# Designing a minibinder against a Malassezia Cx9C protein

A lone tryptophan stood out on the target's largely helical binding site, offering a broad aromatic ring among leucines and charged side chains. The target was the IMS import disulfide relay-system CHCH-CHCH-like Cx9C domain-containing protein from Malassezia, possibly just one domain of it. Every complex here was modelled, and every binding outcome was predicted from those models rather than measured.

Target sequence: MENAMETVGRNCATEMANFERCIVANKGDGSKCAEAQQALGQCAARAVPLLQAVKEQCGPAIRAYDSCMQRNAQKSDDELTEACTPMLRELWACTERVKAETSS

Starting binder sequence: RRRLVLRRHGDYAAVFFALMNGPDDRELEIVFPYRDPDGETRYGRVTLTFDDDGRLVSVRFELDVPEPDPDEATSPEAARYAQVIANFLRQ

Computed backbone of the complex, before any changes:
Amino acid sequence: MENAMETVGRNCATEMANFERCIVANKGDGSKCAEAQQALGQCAARAVPLLQAVKEQCGPAIRAYDSCMQRNAQKSDDELTEACTPMLRELWACTERVKAETSS
Amino acid sequence: RRRLVLRRHGDYAAVFFALMNGPDDRELEIVFPYRDPDGETRYGRVTLTFDDDGRLVSVRFELDVPEPDPDEATSPEAARYAQVIANFLRQ
Repeated sequence: MENAMETVGRNCATEMANFERCIVANKGDGSKCAEAQQALGQCAARAVPLLQAVKEQCGPAIRAYDSCMQRNAQKSDDELTEACTPMLRELWACTERVKAETSS
Repeated sequence: RRRLVLRRHGDYAAVFFALMNGPDDRELEIVFPYRDPDGETRYGRVTLTFDDDGRLVSVRFELDVPEPDPDEATSPEAARYAQVIANFLRQ
């Protein structure tokens, strides 16, 4: 089964090459490669339509999970797990719903 | 056992990556960086466990884990592409 990264590699070779060249030129510092990174991300969204759909339909779940992790970063492992597991489950469930809808 | 090493707040891209490709294993580990209160970079790990139907049945977070060995887990290239996806999803 071909995975999403293989699909992006096949369909976005130019954008990948531009991004990799930029990373090498900056000794691995990706912060100087925002244009190449954005171009690759946009190509990936064209190559993997599910990616665009997840962004559109699951953005709130993504942000809720990210916010939970930030709020709870200083807690114990058990406290972090208890606090943020619901957000991760919701993000997974949302992504599964979008995947099912786009595959039917 | 698949391990994905992410920079920044990219562990939700690993959720997307795992879902897109299907969980081949009963367990997926995601290692992510974070900053502690003193400003130092530490690493955390989230472990996802799946049942026989591919349904997510448990999540476990661990903080202050060892810096990942890049040769043991996801290639640096794959980790960078996962971060590209995470940044796209966040926007």

The 91-residue minibinder met the target mainly through two helices and its third and fourth strands. Each variant was made from the running best, initially the starting binder, and compared with it.

## 1. Binder positions 15, 20 and 80

With Val15→Ile, Met20→Phe and Arg80→Leu, predicted binding was improved. In helix 1, Val15 had only grazed target Leu88, whereas Ile15 rested against it and Tyr65. Phe20 kept methionine's contact with target Leu50 and exchanged Ala4 for Leu51 and Val54. In helix 2, Leu80 gave up a salt bridge to target Glu20 but still lay against it and Phe19. Fuller hydrophobic packing probably helped, though no single mutation could be credited. All three were carried forward.

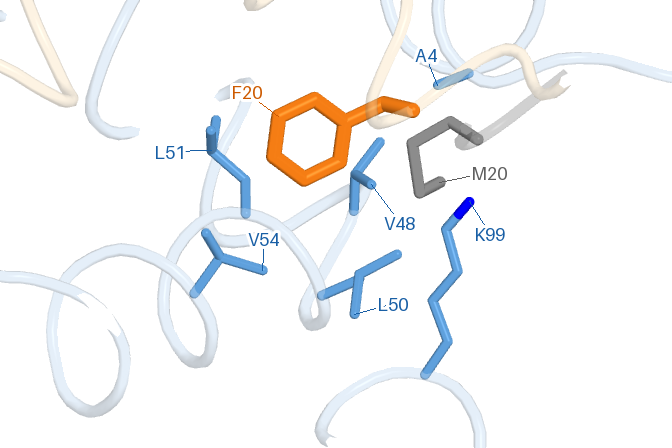
Met20→Phe near target Leu50, Leu51 and Val54, with the old side chain gray, the new one orange and target residues blue. Throughout, dashed lines are the polar contacts of just the one model drawn; the text goes by what most predictions agree on, which may be fewer bonds.

## 2. Binder position 19

Leu19→Arg, in helix 1, was predicted to weaken binding greatly. The leucine had nestled against target Leu91, Trp92 and Thr95, with a backbone hydrogen bond to Lys99. With arginine, the model could not place the binder reliably. A charge was presumably hard to accommodate on this largely nonpolar patch, and Leu19 stayed.

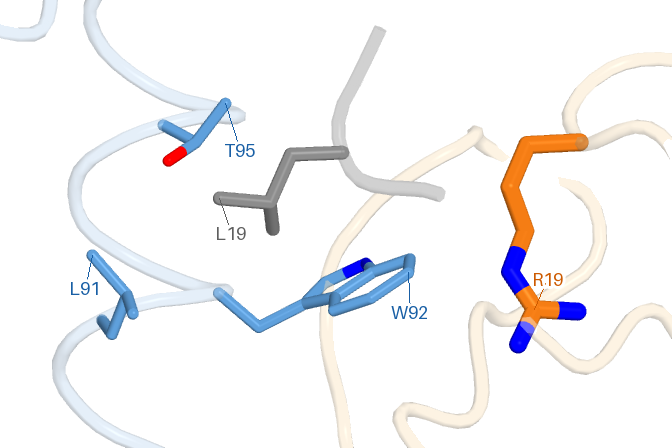
Leu19→Arg overlaid on the earlier design's pose, beside target Leu91, Trp92 and Thr95.

## 3. Binder positions 12, 59 and 91

The modelled interaction got weaker with Tyr12→Ala, Val59→Ala and Gln91→Asn. In helix 1, Tyr12 had lain against target Tyr65, Asp66 and Met69 and made hydrogen bonds in that region; alanine only brushed Tyr65 and Asp66. Ala59, in strand 4, loosened contact with target Thr85 and Leu88, while terminal Asn91 gained a backbone hydrogen bond to target Lys55. Lost side-chain bulk was a plausible cause, and the variant was dropped.

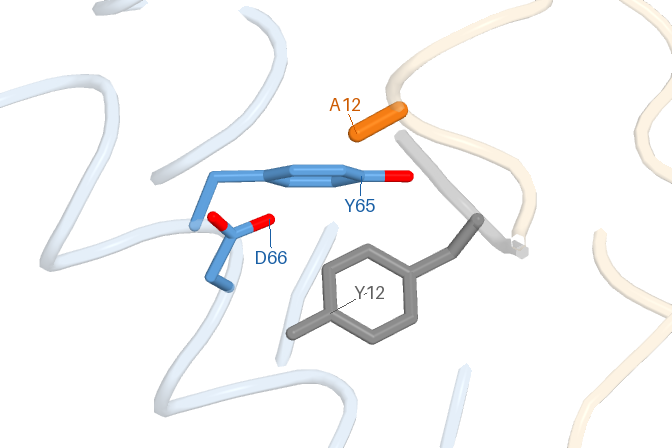
Tyr12→Ala beside target Tyr65 and Asp66, with the old binder overlaid on the new pose.

## 4. Binder positions 50, 59 and 84

Phe50→Leu, Val59→Ala and Val84→Ala had a positive predicted effect. Leu50, in strand 3, maintained contact with target Trp92, and Ala59 again touched the target only lightly. In helix 2, Ala84 kept target Leu40 but let go of Phe19. Elsewhere, binder Gly54 gained a backbone hydrogen bond to Trp92, and binder Phe61 reached target Leu88. Smaller side chains may have let the surfaces settle together differently. This variant became the running best, showing that Ala59 could be tolerated.

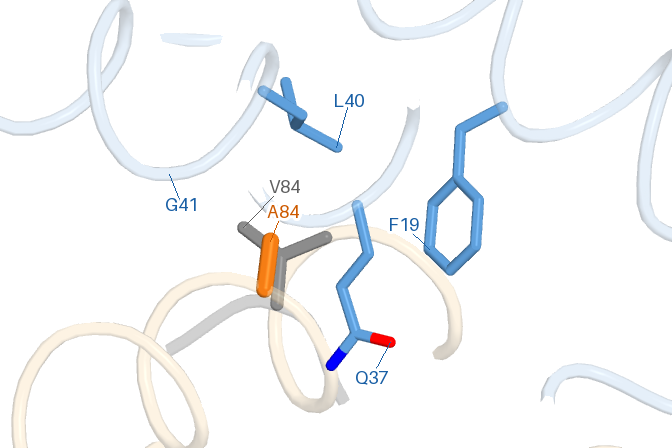
Val84→Ala near target Phe19, Gln37, Leu40 and Gly41.

## 5. Binder positions 58, 59 and 63

The modelled interface deteriorated sharply when strand 4 received Ser58→Met, Ala59→Asn and Leu63→Ile. Leu63 had touched target Ala73 and Leu80 and made a backbone hydrogen bond to Asp77. None of the new residues held a consistent contact, and binder Arg60 lost its salt bridge to target Asp78. The strand seemed to have disengaged, though the responsible mutation was unclear. None was kept.

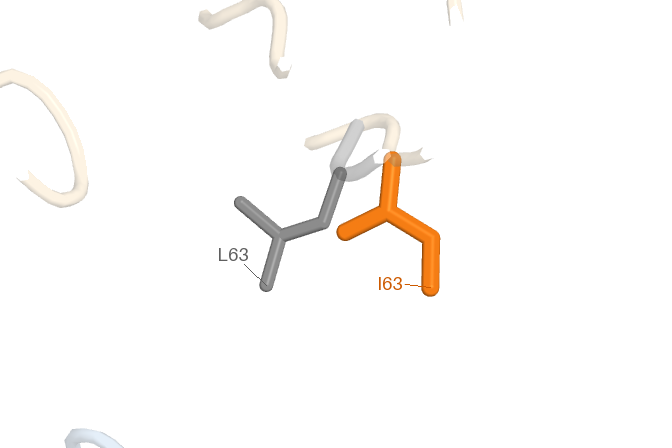
Leu63→Ile with the old binder overlaid on the new pose and no target residue near enough to draw.

## 6. Binder position 19

Leu19→Arg was tried on the updated running best, and predicted binding was again greatly reduced. Leucine's fit against target Leu91, Trp92 and Thr95 gave way to a complex with no dependable arrangement. The intervening mutations had apparently not made a charge acceptable here, so leucine remained.

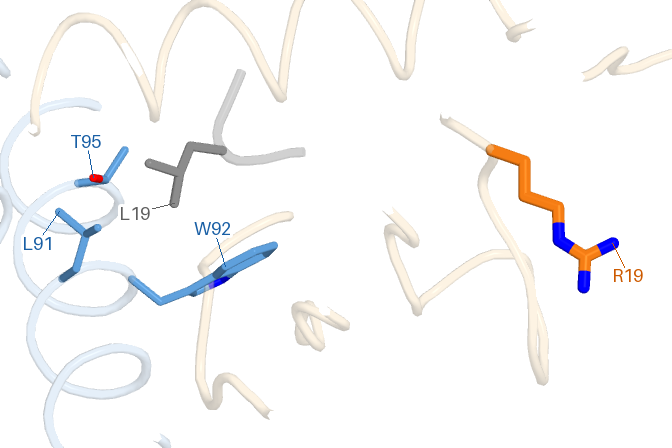
Leu19→Arg superimposed on the earlier design's pose, near target Leu91, Trp92 and Thr95.

## 7. Binder position 11

For Asp11→Pro, early in helix 1, the predicted effect was negative. Aspartate had made no lasting contact, and proline reached target Met69. However, binder Tyr12 lost Met69, and binder Leu63 lost target Ala73. The rigid proline ring may have shifted its neighbours, costing more than it added. Asp11 was retained.

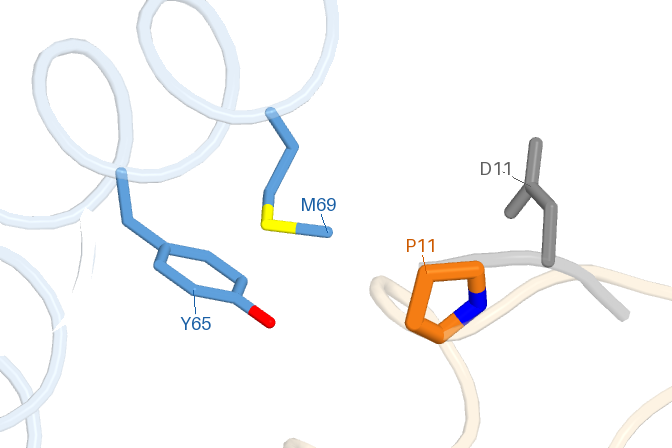
Asp11→Pro near target Tyr65 and Met69, with the old binder superimposed on the new pose.

## 8. Binder positions 50, 63 and 88

Together, Leu50→Phe, Leu63→Glu and Phe88→Tyr made the modelled interaction much weaker. The restored Phe50 still met target Trp92. In helix 2, Tyr88 kept most of phenylalanine's contacts but lost target Gln52. Glu63 gave up leucine's hold on target Ala73, Asp77 and Leu80. A carboxylate seemed ill suited to nonpolar residues flanked by acidic ones, although its effect was not isolated. The variant was discarded.

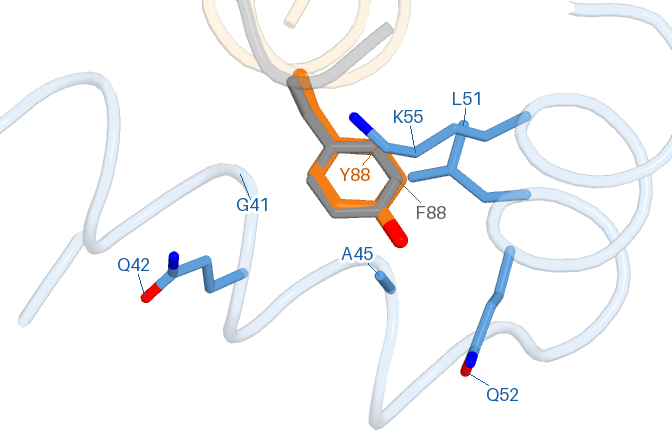
Phe88→Tyr among target Gly41, Ala45, Leu51, Gln52 and Lys55.

## 9. Binder position 12

Tyr12→Leu was predicted to strengthen binding. In the running best, the tyrosine had leaned on target Met69; leucine instead met Ile62 and Tyr65, and binder Asp11 gained a hydrogen bond to Tyr65. A medium-sized hydrophobic side chain probably fitted this spot better than tyrosine while reaching farther than alanine. Leu12 was carried forward.

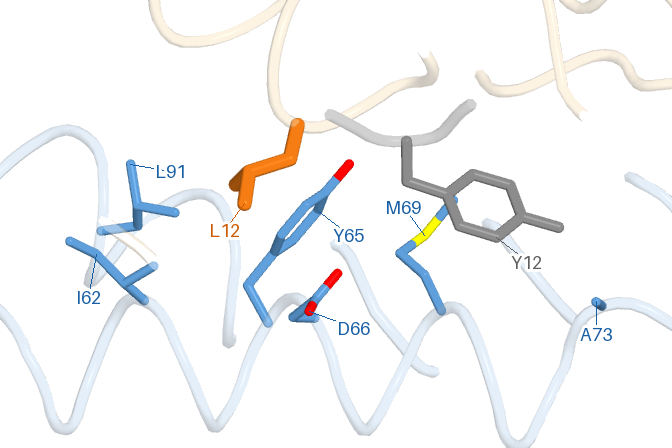
Tyr12→Leu near target Ile62, Tyr65, Asp66 and Met69.

## 10. Binder positions 58, 85 and 88

Predicted binding was much reduced by Ser58→Phe, Ile85→Trp and Phe88→Ile. The larger residues found no new partners: Phe58 merely skimmed target Arg89, and Trp85, in helix 2, still met Leu51. Ile88 lost the ring's packing against target Ala45, Gln52 and Lys55, though the backbone hydrogen bond to Lys55 survived. Underfilling that recess may have contributed, and the running best stood.

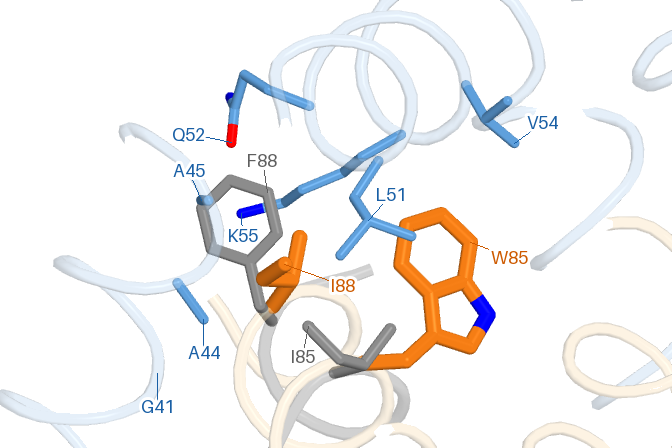
Phe88→Ile and Ile85→Trp near target Gly41, Ala45, Leu51, Gln52 and Lys55.

## 11. Binder positions 11, 19 and 59

Asp11→Phe, Leu19→Trp and Ala59→Gln had a strongly negative predicted effect. Phe11 lost aspartate's hydrogen bond to target Tyr65, while Gln59 made one. Trp19 spread beyond leucine's patch to target Leu50 and Val54 and formed a hydrogen bond to Glu96. Meanwhile, binder Phe61 lost target Leu88 and its backbone bond to Thr81. The added bulk may have displaced existing interactions despite making new ones. All three mutations were dropped.

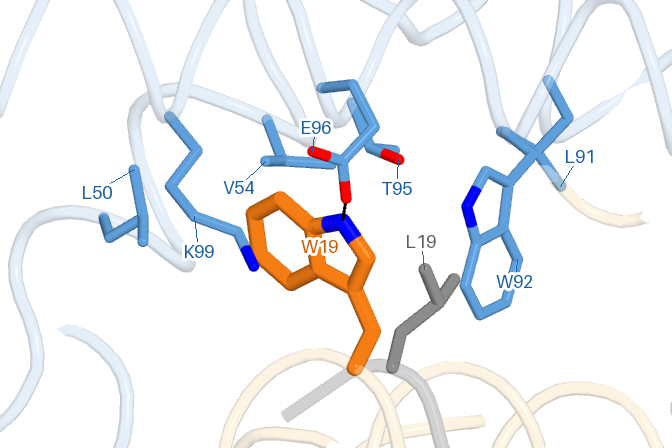
Leu19→Trp among target Leu50, Val54, Trp92, Thr95, Glu96 and Lys99.

## 12. Binder position 19

With Leu19→Arg on the Leu12 background, the modelled interface deteriorated severely. Leucine had sat against target Trp92, Thr95 and Glu96. The binder now adopted another pose, in which arginine had no stable partner. Even the nearby Glu96 apparently could not compensate for the lost nonpolar fit, and Leu19 was kept.

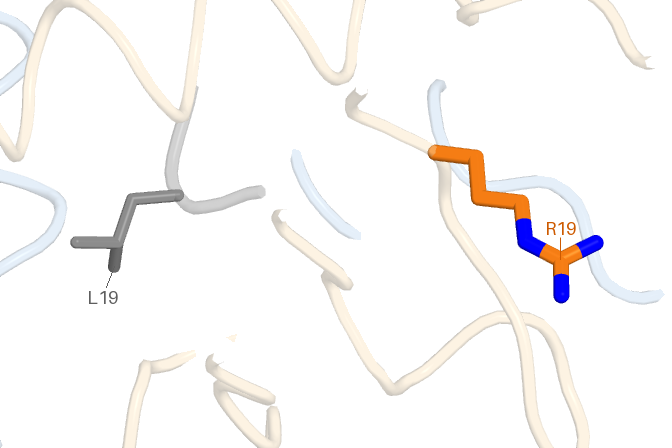
Leu19→Arg with the old binder placed on the new pose and no target residue within drawing range.

## 13. Binder position 9

The modelled interaction got stronger with His9→Gly, in the loop before helix 1. Neither residue engaged the target consistently, so direct contacts did not explain the gain. Neighbouring binder Arg8 acquired a hydrogen bond to the backbone of target Gly28, perhaps because glycine allowed a different loop shape. This variant became the running best.

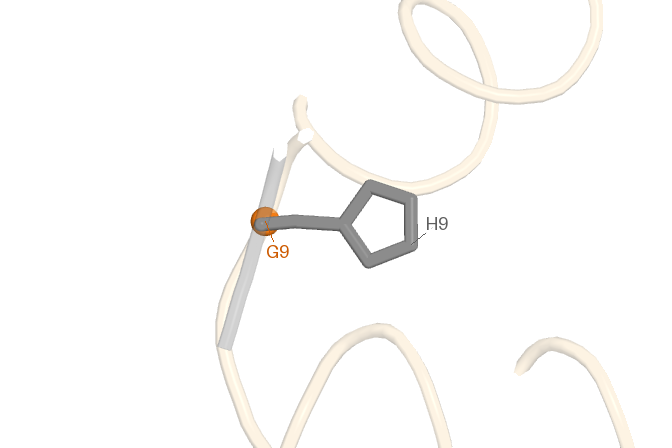
His9→Gly, with no target residue close enough to be shown.

## 14. Binder position 81

Tyr81→Met, in helix 2, left predicted binding essentially unchanged. Methionine preserved contact with target Met5 and Val8, and traded Ala4 for Gly9 and Met16. This nonpolar surface seemed to accept either a ring or a flexible chain. The running best kept Tyr81.

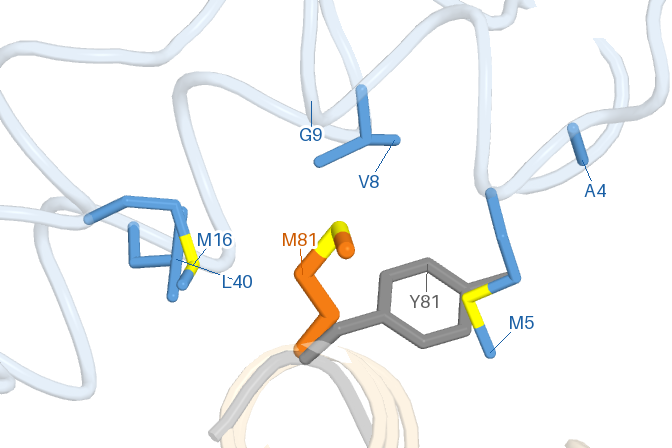
Tyr81→Met near target Ala4, Met5, Val8, Gly9 and Met16.

## 15. Binder positions 56, 59 and 61

Leu56→Met, Ala59→Tyr and Phe61→Ser were predicted to weaken binding substantially. Met56, in the loop before strand 4, preserved leucine's contacts, and Tyr59 pressed against target Thr81, Thr85 and Leu88. Ser61, in strand 4, retained the backbone bond to Thr81 but lost the ring's packing with target Tyr65, Met69, Leu80 and Leu88. Emptying that hydrophobic pocket was the likeliest cause, though it was not tested alone. The variant was set aside.

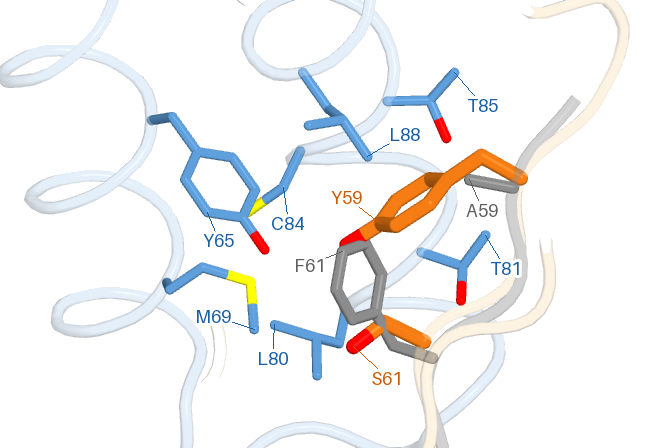
Phe61→Ser and Ala59→Tyr near target Tyr65, Met69, Leu80, Thr81, Thr85 and Leu88.

## 16. Binder position 56

Leu56→Ala made the modelled interaction far weaker. Leucine had spanned target Leu88, Arg89 and Trp92, with a backbone hydrogen bond to Arg89. Alanine held only Trp92. The longer hydrophobic side chain probably anchored this loop and helped position its backbone, so Leu56 stayed.

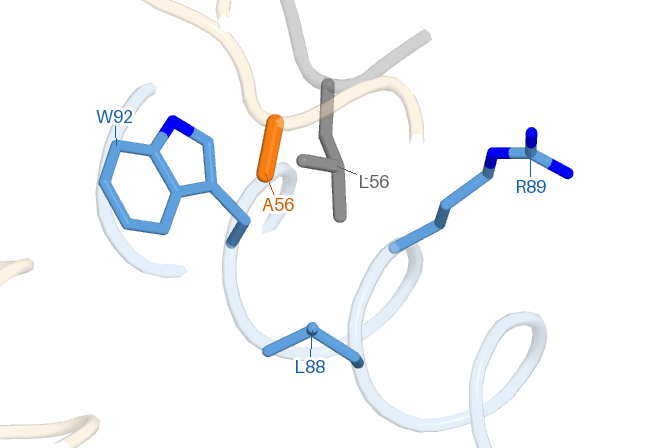
Leu56→Ala beside target Leu88, Arg89 and Trp92.

## 17. Binder position 20

After Phe20→Val, predicted binding was reduced. The ring had bridged target Leu50, Leu51, Val54 and Thr95, whereas valine touched only Ala4. Valine was probably too short to reach this hydrophobic cluster, and Phe20 was retained.

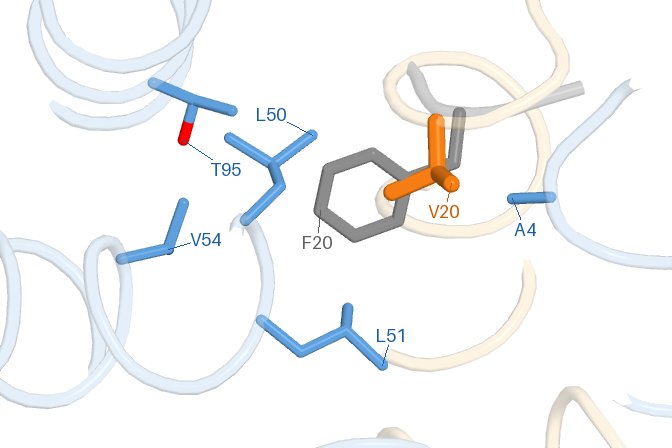
Phe20→Val near target Ala4, Leu50, Leu51, Val54 and Thr95.

## The overall best design

Variant 13 was the overall best, with a confidently modelled interface and predicted binding greatly improved over the start. It carried His9→Gly, Tyr12→Leu, Val15→Ile, Met20→Phe, Phe50→Leu, Val59→Ala, Arg80→Leu and Val84→Ala.

Final binder sequence: RRRLVLRRGGDLAAIFFALFNGPDDRELEIVFPYRDPDGETRYGRVTLTLDDDGRLVSARFELDVPEPDPDEATSPEAALYAQAIANFLRQ

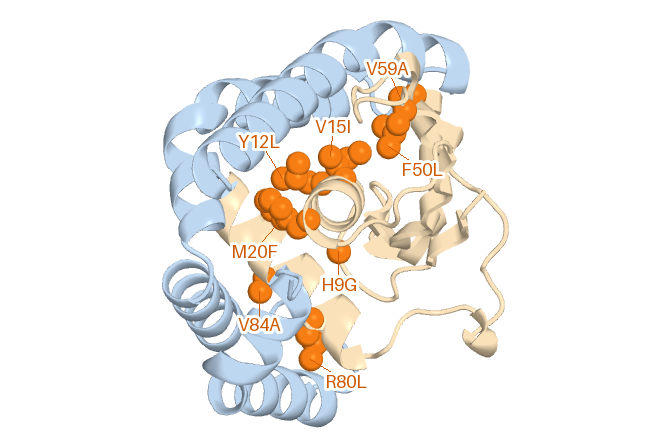
The final complex, with the target pale blue, the binder pale orange and side chains differing from the start as orange spheres.

## What this target asked of a binder

The predictions favored well-fitted hydrophobic side chains: binder Leu19 and Leu56 around target Trp92, a large ring at binder position 20 against target Leu50, Leu51 and Val54, and binder Leu12 against target Ile62 and Tyr65. Each had support from a single mutation, as did glycine at binder position 9.

Less directly, they favored keeping binder Phe61 and Leu63 near target Leu80, and binder Phe88 between target Ala45 and Lys55. The binder's backbone hydrogen bonds to target Asp77, Thr81 and Arg89 accompanied this packing. Binder position 59 could remain small, and position 81 accepted tyrosine or methionine.

The predictions disfavored arginine at binder position 19, proline at 11, and shortening the side chains at 20 or 56. Extra bulk was no guarantee of a better modelled interface, especially where established contacts were lost in exchange.